# Fitting an antibody to fatty acid-binding protein 5

How can a binder cover a surface that mixes greasy side chains, exposed backbone and charges of both signs? This site on fatty acid-binding protein 5 has all of them, and any polar group that loses its water on binding needs a new partner.

The structures and binding effects described here come from computation, and none has been measured.

Target sequence: MASLKDLEGKWRLMESHGFEEYMKELGVGLALRKMAAMAKPDCIITCDGNNITVKTESTVKTTVFSCNLGEKFDETTADGRKTETVCTFQDGALVQHQQWDGKESTITRKLKDGKMIVECVMNNATCTRVYEKVQ

Starting antibody variable domains: VH: QVQLQQSGAEVMKPGASVKISCKGTGYTFTDGYMEWVKQRPGHGLERIGEIDPADGDTNYNEKFRGKATFTADKSSKTAYMQLSSLTSEDSAVYYCARMDVIRLYHEYWGQGTSVTVSS VL: DVLMTQTPLSLPVSLGDQASISCRSSQSFDPELLRLFFEWYLQKPGQSPKLLIYKASNRLSGVPDRFSGSGSGTDFTLKISRVEAEDLGVYYCFQDLYVDITFGGGTKLEIK

The two are predicted to dock like this:
């Protein structure tokens, strides 16, 4: 069973499945959606006890959030939404739950076979993005 | 020179369907997204949605889901919007507008297509 | 739903006056992304809309320098320094960040 500490490090996107469909479900316009689909971001996760920081770096945009597990915070997403977000650690996965305008989306980060599997869900749209650790 | 030429005015009966065309010339057709916009007489502009002619990908404003359907034909350089189950509320001028995928703005608009739905 | 709210709805002016039109997004967005996709249009009777300002503050080539756009956060302004007869019509704001957002409701610039 992976721990939160096992997600710590720098990760590079290697595979992406369903990301355009996920962004379409979010309502992202064609121009931004197409630009974002071409990006190959790095994700940097650091942990200090209950505090986590997730930084996503791409040629389109860099986003950063820091929070304590279980505590609500205001997030600005890479696609520009202002959300109320809670992160928890459940069953070996970092779960990020976002709410805005009566809508919700969940992003789950989990270790599998040395890779970080990121699953994004909005309504019936599911996206899977696979990251490998950068040495 | 970029031009968007729309099909002519349509007079339709309630319950019918209509298909409006927008032919783009003076640019590579697949290098621009096509926006569709509605304007009822005496009203403002309403966004219907958009299509990427390169792969047929679409976004619809929720208000128009099930009402409007977009297609594009690369060989004829023409985008289409079909409106179904017409009612008097569909009586409007409909515009297409091209977004340049590099510049990210809608400089070029079609001349508009008037649709009138009457019994 | 997210709305683009324009004020005023009607703006009567004399030729040569300064005019100012406001547009506000009801939803908070990242300011840089909203600015990137924010546009102003003018529509004259019987004509298609014409793009004036893109990326909130950039004039399209051929648009007179009496037009200026500005804004931050969710609030955007179009100013006309000296109104001319050719400037009369309905002005619309628009953003292309999310598909469910429509144009602003419009501001009619007209002679007193």
């Amino acid at each position: 069973m992976a721990s939160l500490k096992d997600l710590e490090g720098k990760w590079r996107l290697m595979e992406s499945h369903g990301f355009e469909e996920y962004m379409k479900e979010l309502g992202v316009g064609l121009a931004l959606r197409k630009m974002a689909a071409m990006a190959k971001p790095d994700c940097i996760i650091t942990c200090d006890g209950n505090n986590i920081t997730v930084k996503t770096e791409s040629t389109v945009k860099t986003t950063v959030f820091s929070c304590n597990l279980g505590e609500k915070f205001d997030e600005t997403t890479a696609d520009g939404r202002k959300t109320e977000t809670v992160c928890t650690f459940q069953d070996g996965a970092l779960v990020q739950h976002q709410q805005w305008d009566g809508k919700e989306s969940t992003i789950t980060r989990k270790l599998k076979d040395g890779k970080m599997i990121v699953e994004c869900v909005m309504n019936n749209a599911t996206c899977t993005r696979v990251y490998e650790k950068v040495q | 020179q970029v031009q968007l030429q729309q099909s002519g005015a349509e007079v339709m009966k309630p319950g019918a369907s209509v298909k409006i065309s927008c032919k783009g010339t003076g640019y590579t057709f697949t290098d621009g997204y096509m926006e569709w916009v509605k304007q009822r007489p005496g009203h403002g502009l309403e966004r219907i949605g958009e299509i990427d002619p390169a792969d047929g990908d679409t976004n619809y404003n929720e208000k128009f889901r099930g009402k409007a359907t977009f297609t594009a034909d690369k060989s004829s350089k023409t985008a289409y919007m079909q409106l179904s189950s017409l009612t008097s509320e569909d009586s409007a001028v409909y515009y297409c507008a091209r977004m340049d995928v590099i510049r990210l703005y809608h400089e070029y608009w079609g001349q508009g297509t008037s649709v009138t739905v009457s019994s | 739903d997210v709305l683009m709210t324009q004020t005023p709805l009607s703006l009567p002016v004399s030729l040569g006056d300064q005019a100012s039109i406001s547009c506000r997004s009801s939803q908070s967005f990242d300011p840089e992304l909203l600015r990137l996709f924010f546009e102003w249009y003018l529509q004259k009777p019987g004509q298609s809309p014409k793009l004036l300002i893109y990326k909130a503050s950039n004039r399209l080539s051929g648009v007179p320098d009496r037009f200026s756009g500005s804004g931050s956060g969710t609030d955007f302004t179009l100013k006309i320094s000296r109104v001319e007869a050719e400037d009369l019509g309905v002005y619309y704001c628009f953003q292309d960040l999310y598909v469910d957002i429509t144009f602003g409701g419009g501001t009619k610039l007209e002679i007193k």

The prefixes H: and L: mark the antibody's heavy and light chains, and unprefixed residues belong to the target. Numbering is sequential along each chain. Each variant is made from, and compared with, the best design so far, called the parent.

## 1. H:Glu50

Does predicted binding rise after changing H:Glu50 to Asp? No, it falls.

Glutamate lies against Leu30 and hydrogen-bonds to its backbone. Aspartate keeps the packing but loses the bond, probably because it is one methylene shorter. Elsewhere, L:Leu33 loses its packing with Leu32. The parent stays.

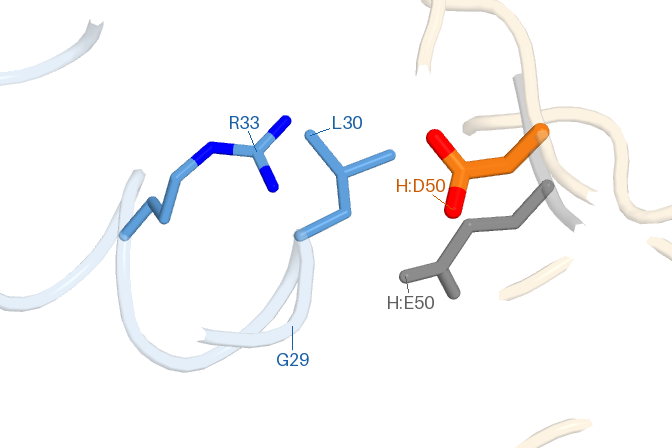
H:Glu50 to Asp, with the old side chain in gray, the new one in orange, and target residues Gly29, Leu30 and Arg33 in blue. Dashes in these pictures mark polar contacts in a single prediction; the description keeps to bonds found in a majority of the models.

## 2. H:Leu104

Suppose H:Leu104 to Ser is present. Is the antibody predicted to be a poorer binder? Yes, a poorer one.

Leucine only grazes Ala31 and Met35, while serine makes no lasting contact. The backbone hydrogen bond between L:Val99 and Gly27 also disappears. Even marginal nonpolar contact may help seat the antibody, and leucine is kept.

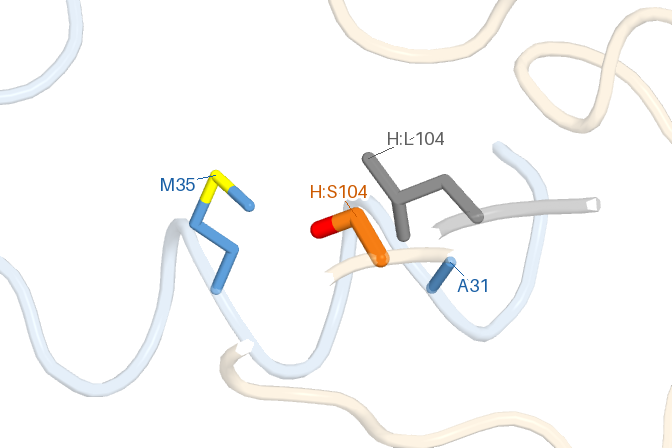
H:Leu104 to Ser, near Ala31 and Met35.

## 3. H:Asp52, L:Leu33 and L:Phe37

If H:Asp52 to Trp, L:Leu33 to Ser and L:Phe37 to Val are the only differences, does predicted binding remain the same? No, it decreases sharply.

In the parent, the aspartate forms a salt bridge with Lys34, the leucine touches Leu32, Lys61 and Asp79, and the phenylalanine covers Ala31, Leu32 and Met35. The variant cannot be placed reliably, so lost charge pairing and nonpolar cover are only possible causes. It is dropped.

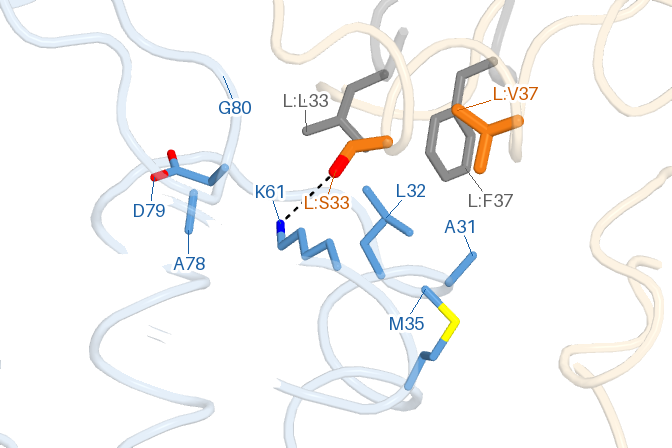
L:Leu33 to Ser and L:Phe37 to Val, with Ala31, Leu32, Met35, Lys61 and Asp79.

## 4. L:Leu33

Is predicted binding diminished in the L:Leu33 to Gly variant? No, it is about the same.

The leucine's packing vanishes, as do the L:Asp30 salt bridge to Lys61 and the H:Asp52 packing against Lys34. New contacts may compensate: L:Gln27 and L:Ser28 hydrogen-bond to the backbone of Arg81 and Gly80, respectively, and L:Leu97 meets Asp79. The parent stays.

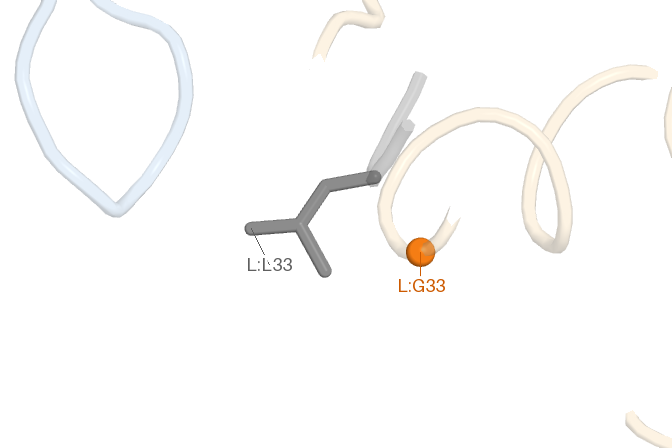
L:Leu33 to Gly, with the old binder overlaid on the new pose and no target residue close enough to draw.

## 5. H:Leu104, L:Ser28 and L:Asp30

Does computed binding rise after H:Leu104 to Thr, L:Ser28 to Ala and L:Asp30 to Thr? No, it falls steeply.

The parent's aspartate pairs with Lys61, rests on Thr76 and bonds backbone to backbone with Gly80, while its serine touches Lys82. Threonine cannot supply that negative charge, but without a dependable structure no single substitution can be blamed. None is kept.

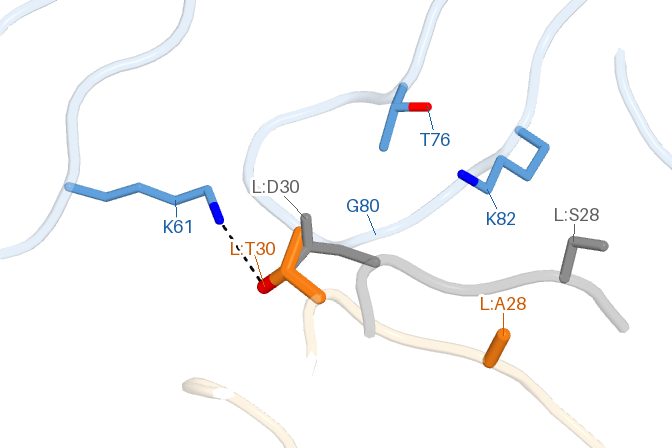
L:Asp30 to Thr and L:Ser28 to Ala, with Lys61, Thr76, Gly80 and Lys82.

## 6. H:Asp57, H:Leu104 and L:Tyr98

Suppose the antibody carries H:Asp57 to Pro, H:Leu104 to Ser and L:Tyr98 to Ala. Is it expected to bind more poorly? Yes, far more poorly.

Proline removes a carboxylate that pairs with Lys24, Arg33 and Lys34. Alanine removes a side chain that covers Gly27 and Val28 and hydrogen-bonds to Asp79. Either loss could add to the serine's earlier penalty, though the new arrangement is uncertain. The parent stays.

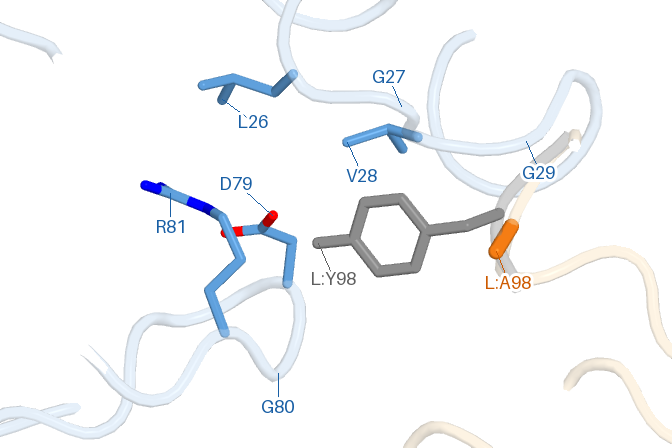
L:Tyr98 to Ala, with Gly27, Val28 and Asp79.

## 7. H:Tyr33, H:Glu50 and L:Tyr98

With H:Tyr33 to Lys, H:Glu50 to His and L:Tyr98 to Ser, does modelled binding remain the same? No, it decreases greatly.

H:Tyr33 lies across Leu30, Ala31 and Lys34 in the parent. No trustworthy pose emerges for the variant, but adding a base and removing an acid may together suit this lysine-bearing helix poorly. Serine also lacks the reach of L:Tyr98. The variant is set aside.

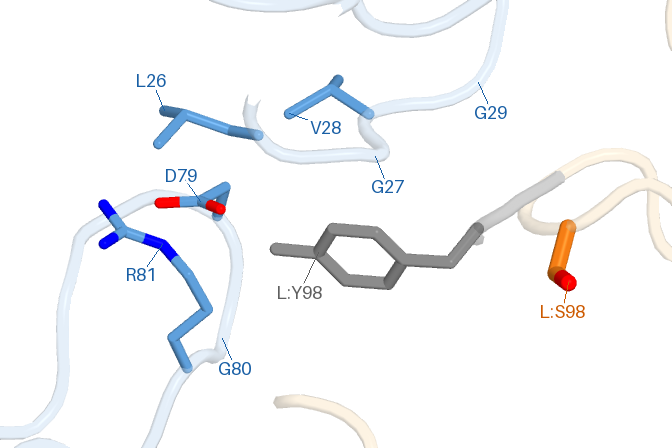
L:Tyr98 to Ser, with Gly27, Val28 and Asp79.

## 8. H:Ile51, L:Phe37 and L:Asp96

Is predicted binding diminished by H:Ile51 to Ser, L:Phe37 to Ile and L:Asp96 to Tyr? No, it is roughly unchanged.

Isoleucine gives up the phenylalanine's packing and merely brushes Ala31. The new tyrosine and H:Leu104 both settle against Ala31, perhaps making up the difference. H:Ser51, like its predecessor, hardly meets Leu30. The parent stays.

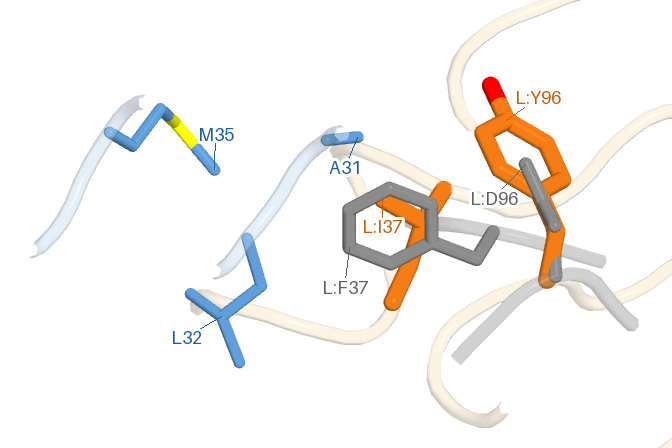
L:Phe37 to Ile and L:Asp96 to Tyr, with Ala31, Leu32 and Met35.

## 9. H:Asn59

Does predicted binding rise after H:Asn59 to Gly? Yes, it rises.

Asparagine hydrogen-bonds to Arg33 and the Val28 backbone. Glycine has no steady contact, but the neighbouring H:Thr58 backbone now bonds to Arg33. Extra room or flexibility may let the loop fit better, although the contacts alone do not explain the gain. This variant becomes the parent.

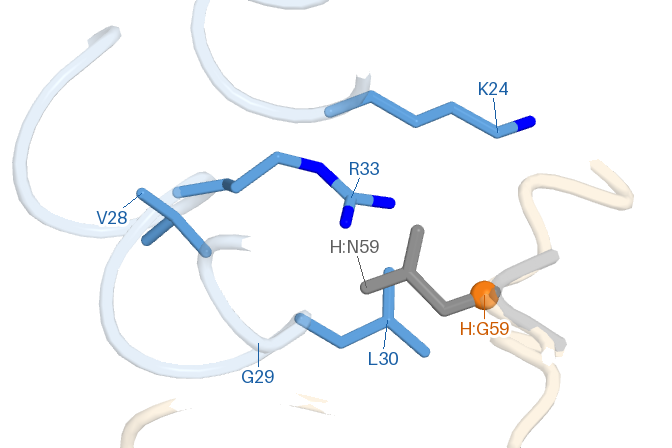
H:Asn59 to Gly, near Lys24, Val28 and Arg33.

## 10. L:Phe29, L:Asp30 and L:Asp96

Suppose L:Phe29 to Glu, L:Asp30 to Tyr and L:Asp96 to Thr are present. Is the antibody a poorer predicted binder? Yes, a much poorer one.

Glutamate gains packing with Lys82, and threonine stays marginal beside Gly29. Tyrosine only skims Gly80, giving up the aspartate's Lys61 salt bridge, Thr76 packing and Gly80 backbone bond. L:Ser28 and L:Leu33 also lose contacts, suggesting that the whole loop loosens. The parent stays.

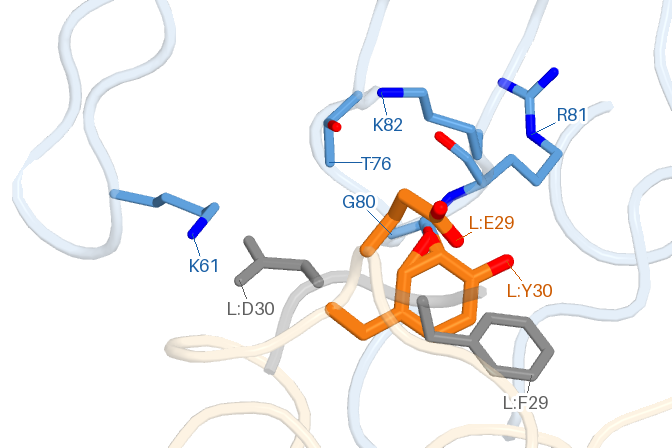
L:Asp30 to Tyr and L:Phe29 to Glu, with Lys61, Thr76, Gly80 and Lys82.

## 11. L:Phe29

If L:Phe29 to Tyr is the only difference, does computed binding remain the same? Yes, about the same.

Either ring makes only glancing contact with Gly80 and Lys82, and the added hydroxyl apparently finds no partner on the target. The parent keeps phenylalanine.

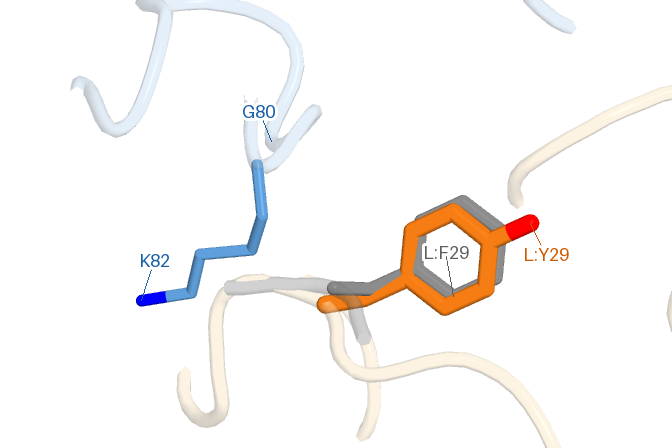
L:Phe29 to Tyr, beside Gly80 and Lys82.

## 12. H:Tyr33, H:Leu104 and L:Leu33

Is expected binding diminished by H:Tyr33 to Glu, H:Leu104 to Phe and L:Leu33 to Tyr? Yes, severely.

A charge replaces the ring over Leu30 and Ala31, and bulky rings replace the leucines near Met35 and Asp79. Lost packing and crowding are plausible, but the complex is too uncertain to show either. None of these is carried forward.

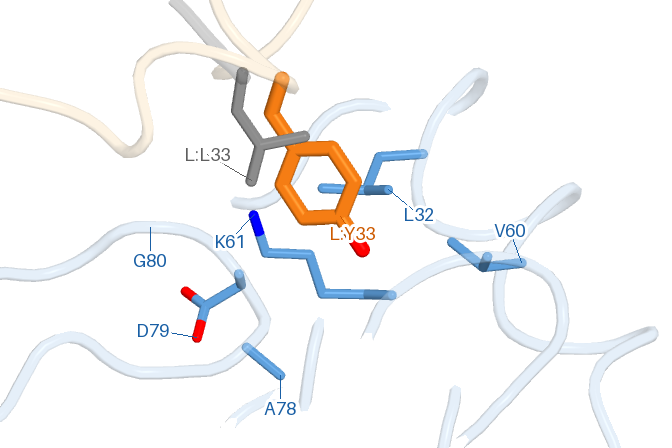
L:Leu33 to Tyr, with Leu32, Lys61 and Asp79.

## 13. H:Tyr33, L:Asp30 and L:Phe37

Does modelled binding rise after H:Tyr33 to Asn, L:Asp30 to Glu and L:Phe37 to Asp? No, it falls a long way.

Small polar groups replace rings that together cover Leu30, Ala31 and Leu32, probably a poor match for that greasy patch. Glutamate retains the charge that pairs with Lys61 but alters its reach. The new contacts cannot be assigned reliably, and the parent stays.

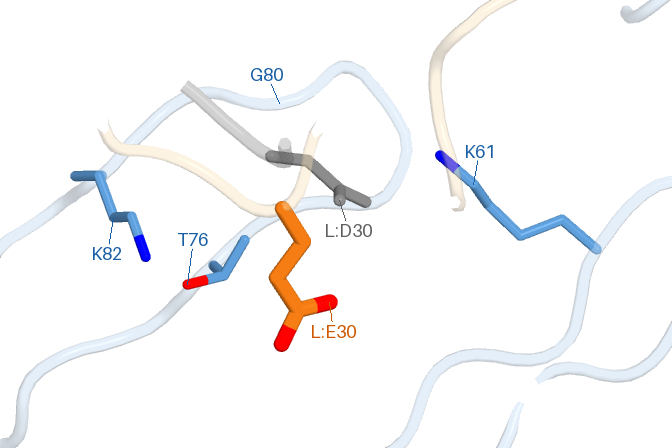
L:Asp30 to Glu, with Lys61, Thr76 and Gly80.

## 14. L:Tyr98, L:Val99 and L:Ile101

Suppose the antibody carries L:Tyr98 to Arg, L:Val99 to Thr and L:Ile101 to Thr. Is it predicted to be a poorer binder? No, a better one.

Arginine exchanges tyrosine's hydrogen bonding to Asp79 for a salt bridge, bonds to the Leu26 backbone and still rests on Gly27. This may outweigh its closeness to the positive Arg81. L:Thr99 preserves the backbone bond to Gly27, and L:Thr101 makes no lasting contact. Their separate effects are unknown, and all three enter the parent.

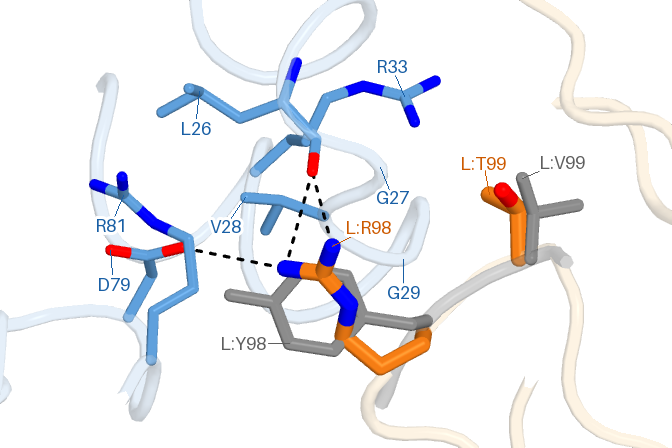
L:Tyr98 to Arg and L:Val99 to Thr, with Leu26, Gly27, Asp79 and Arg81.

## 15. H:Tyr33, L:Phe29 and L:Leu34

With H:Tyr33 to Phe, L:Phe29 to Tyr and L:Leu34 to Gln, does predicted binding remain the same? No, it increases.

H:Phe33 still covers Leu30, Ala31 and Lys34, L:Tyr29 keeps the packing against Gly80, and L:Gln34, like leucine, has no steady target contact. L:Ser28 gains a hydrogen bond to Lys82, which may help, but the contacts do not reveal which substitution matters. This variant becomes the parent.

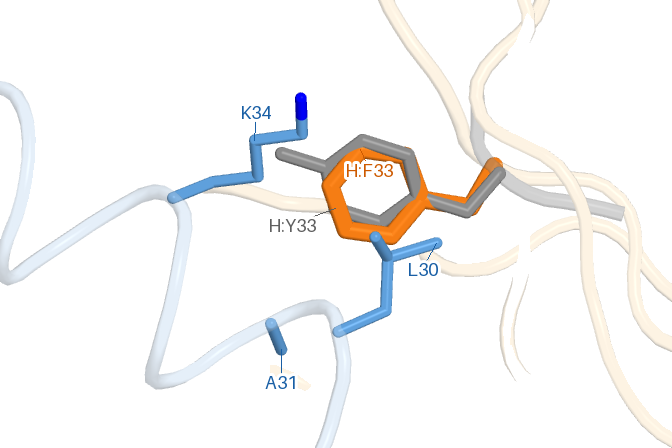
H:Tyr33 to Phe, with Leu30, Ala31 and Lys34.

## 16. H:Phe33, H:Asp55 and L:Thr99

Is computed binding diminished by H:Phe33 to Lys, H:Asp55 to Ile and L:Thr99 to Asn? No, it stays about level.

Lysine still lies against Leu30 and Ala31, presumably through its methylenes. Isoleucine removes both a salt bridge to Lys34 and a like-charge approach to Glu20, and H:Asp57 also loses Lys34. Asparagine keeps the Gly27 backbone bond and adds a hydrogen bond to the Lys24 backbone. Gains and losses seem to cancel, and the parent stays.

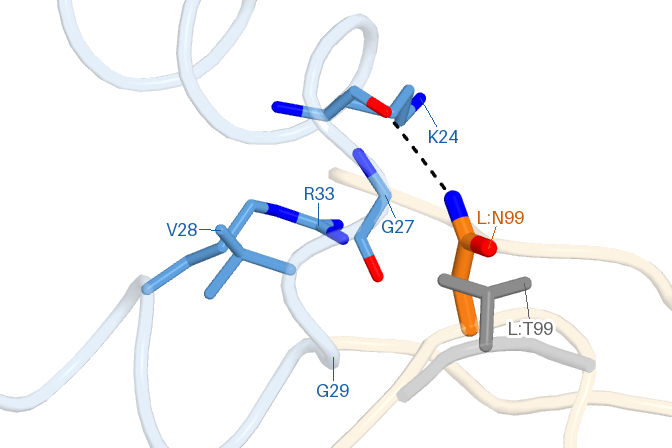
L:Thr99 to Asn, with Lys24, Gly27 and Val28.

## What this target wants

The best design is variant 15, predicted to bind far better than the start, with a confidently modelled interface. It carries H:Tyr33 to Phe, H:Asn59 to Gly, L:Phe29 to Tyr, L:Leu34 to Gln, L:Tyr98 to Arg, L:Val99 to Thr and L:Ile101 to Thr.

Final sequences: VH: QVQLQQSGAEVMKPGASVKISCKGTGYTFTDGFMEWVKQRPGHGLERIGEIDPADGDTGYNEKFRGKATFTADKSSKTAYMQLSSLTSEDSAVYYCARMDVIRLYHEYWGQGTSVTVSS VL: DVLMTQTPLSLPVSLGDQASISCRSSQSYDPELQRLFFEWYLQKPGQSPKLLIYKASNRLSGVPDRFSGSGSGTDFTLKISRVEAEDLGVYYCFQDLRTDTTFGGGTKLEIK

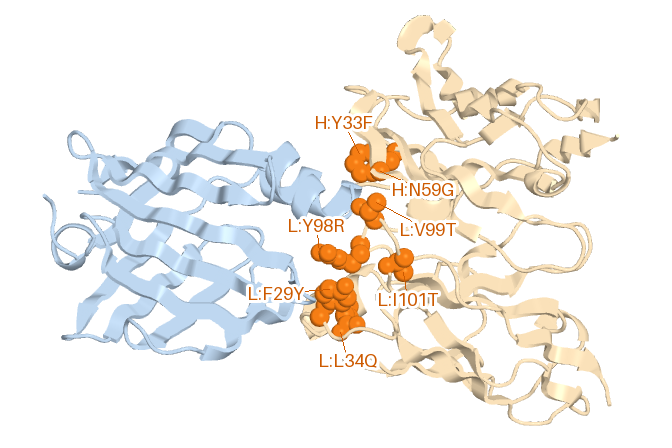
The final complex, with the target in pale blue, the binder in pale orange and side chains that differ from the start as orange spheres.

The predictions favor nonpolar cover for Leu30, Ala31, Leu32 and Met35, supplied by H:Phe33, L:Phe37 and H:Leu104. Rings are not obligatory, since H:Lys33 and L:Ile37 are each tolerated in one combination.

Around that patch, they favor acids facing the target's bases: H:Asp52 and H:Asp57 toward the Lys24, Arg33 and Lys34 cluster, and L:Asp30 toward Lys61. Glutamate is preferred to aspartate at H:50, and glycine to asparagine at H:59. Along the target's loops, the favored design reaches Asp79 with the long, positive L:Arg98, while L:Leu97 and L:Thr99 bond backbone to backbone with Gly29 and Gly27.

The predictions argue against shortening H:Glu50, placing serine at H:104, or stripping several packing and charged side chains at once. The largest predicted losses all come from combined substitutions, so they warn against those combinations more firmly than against any one residue.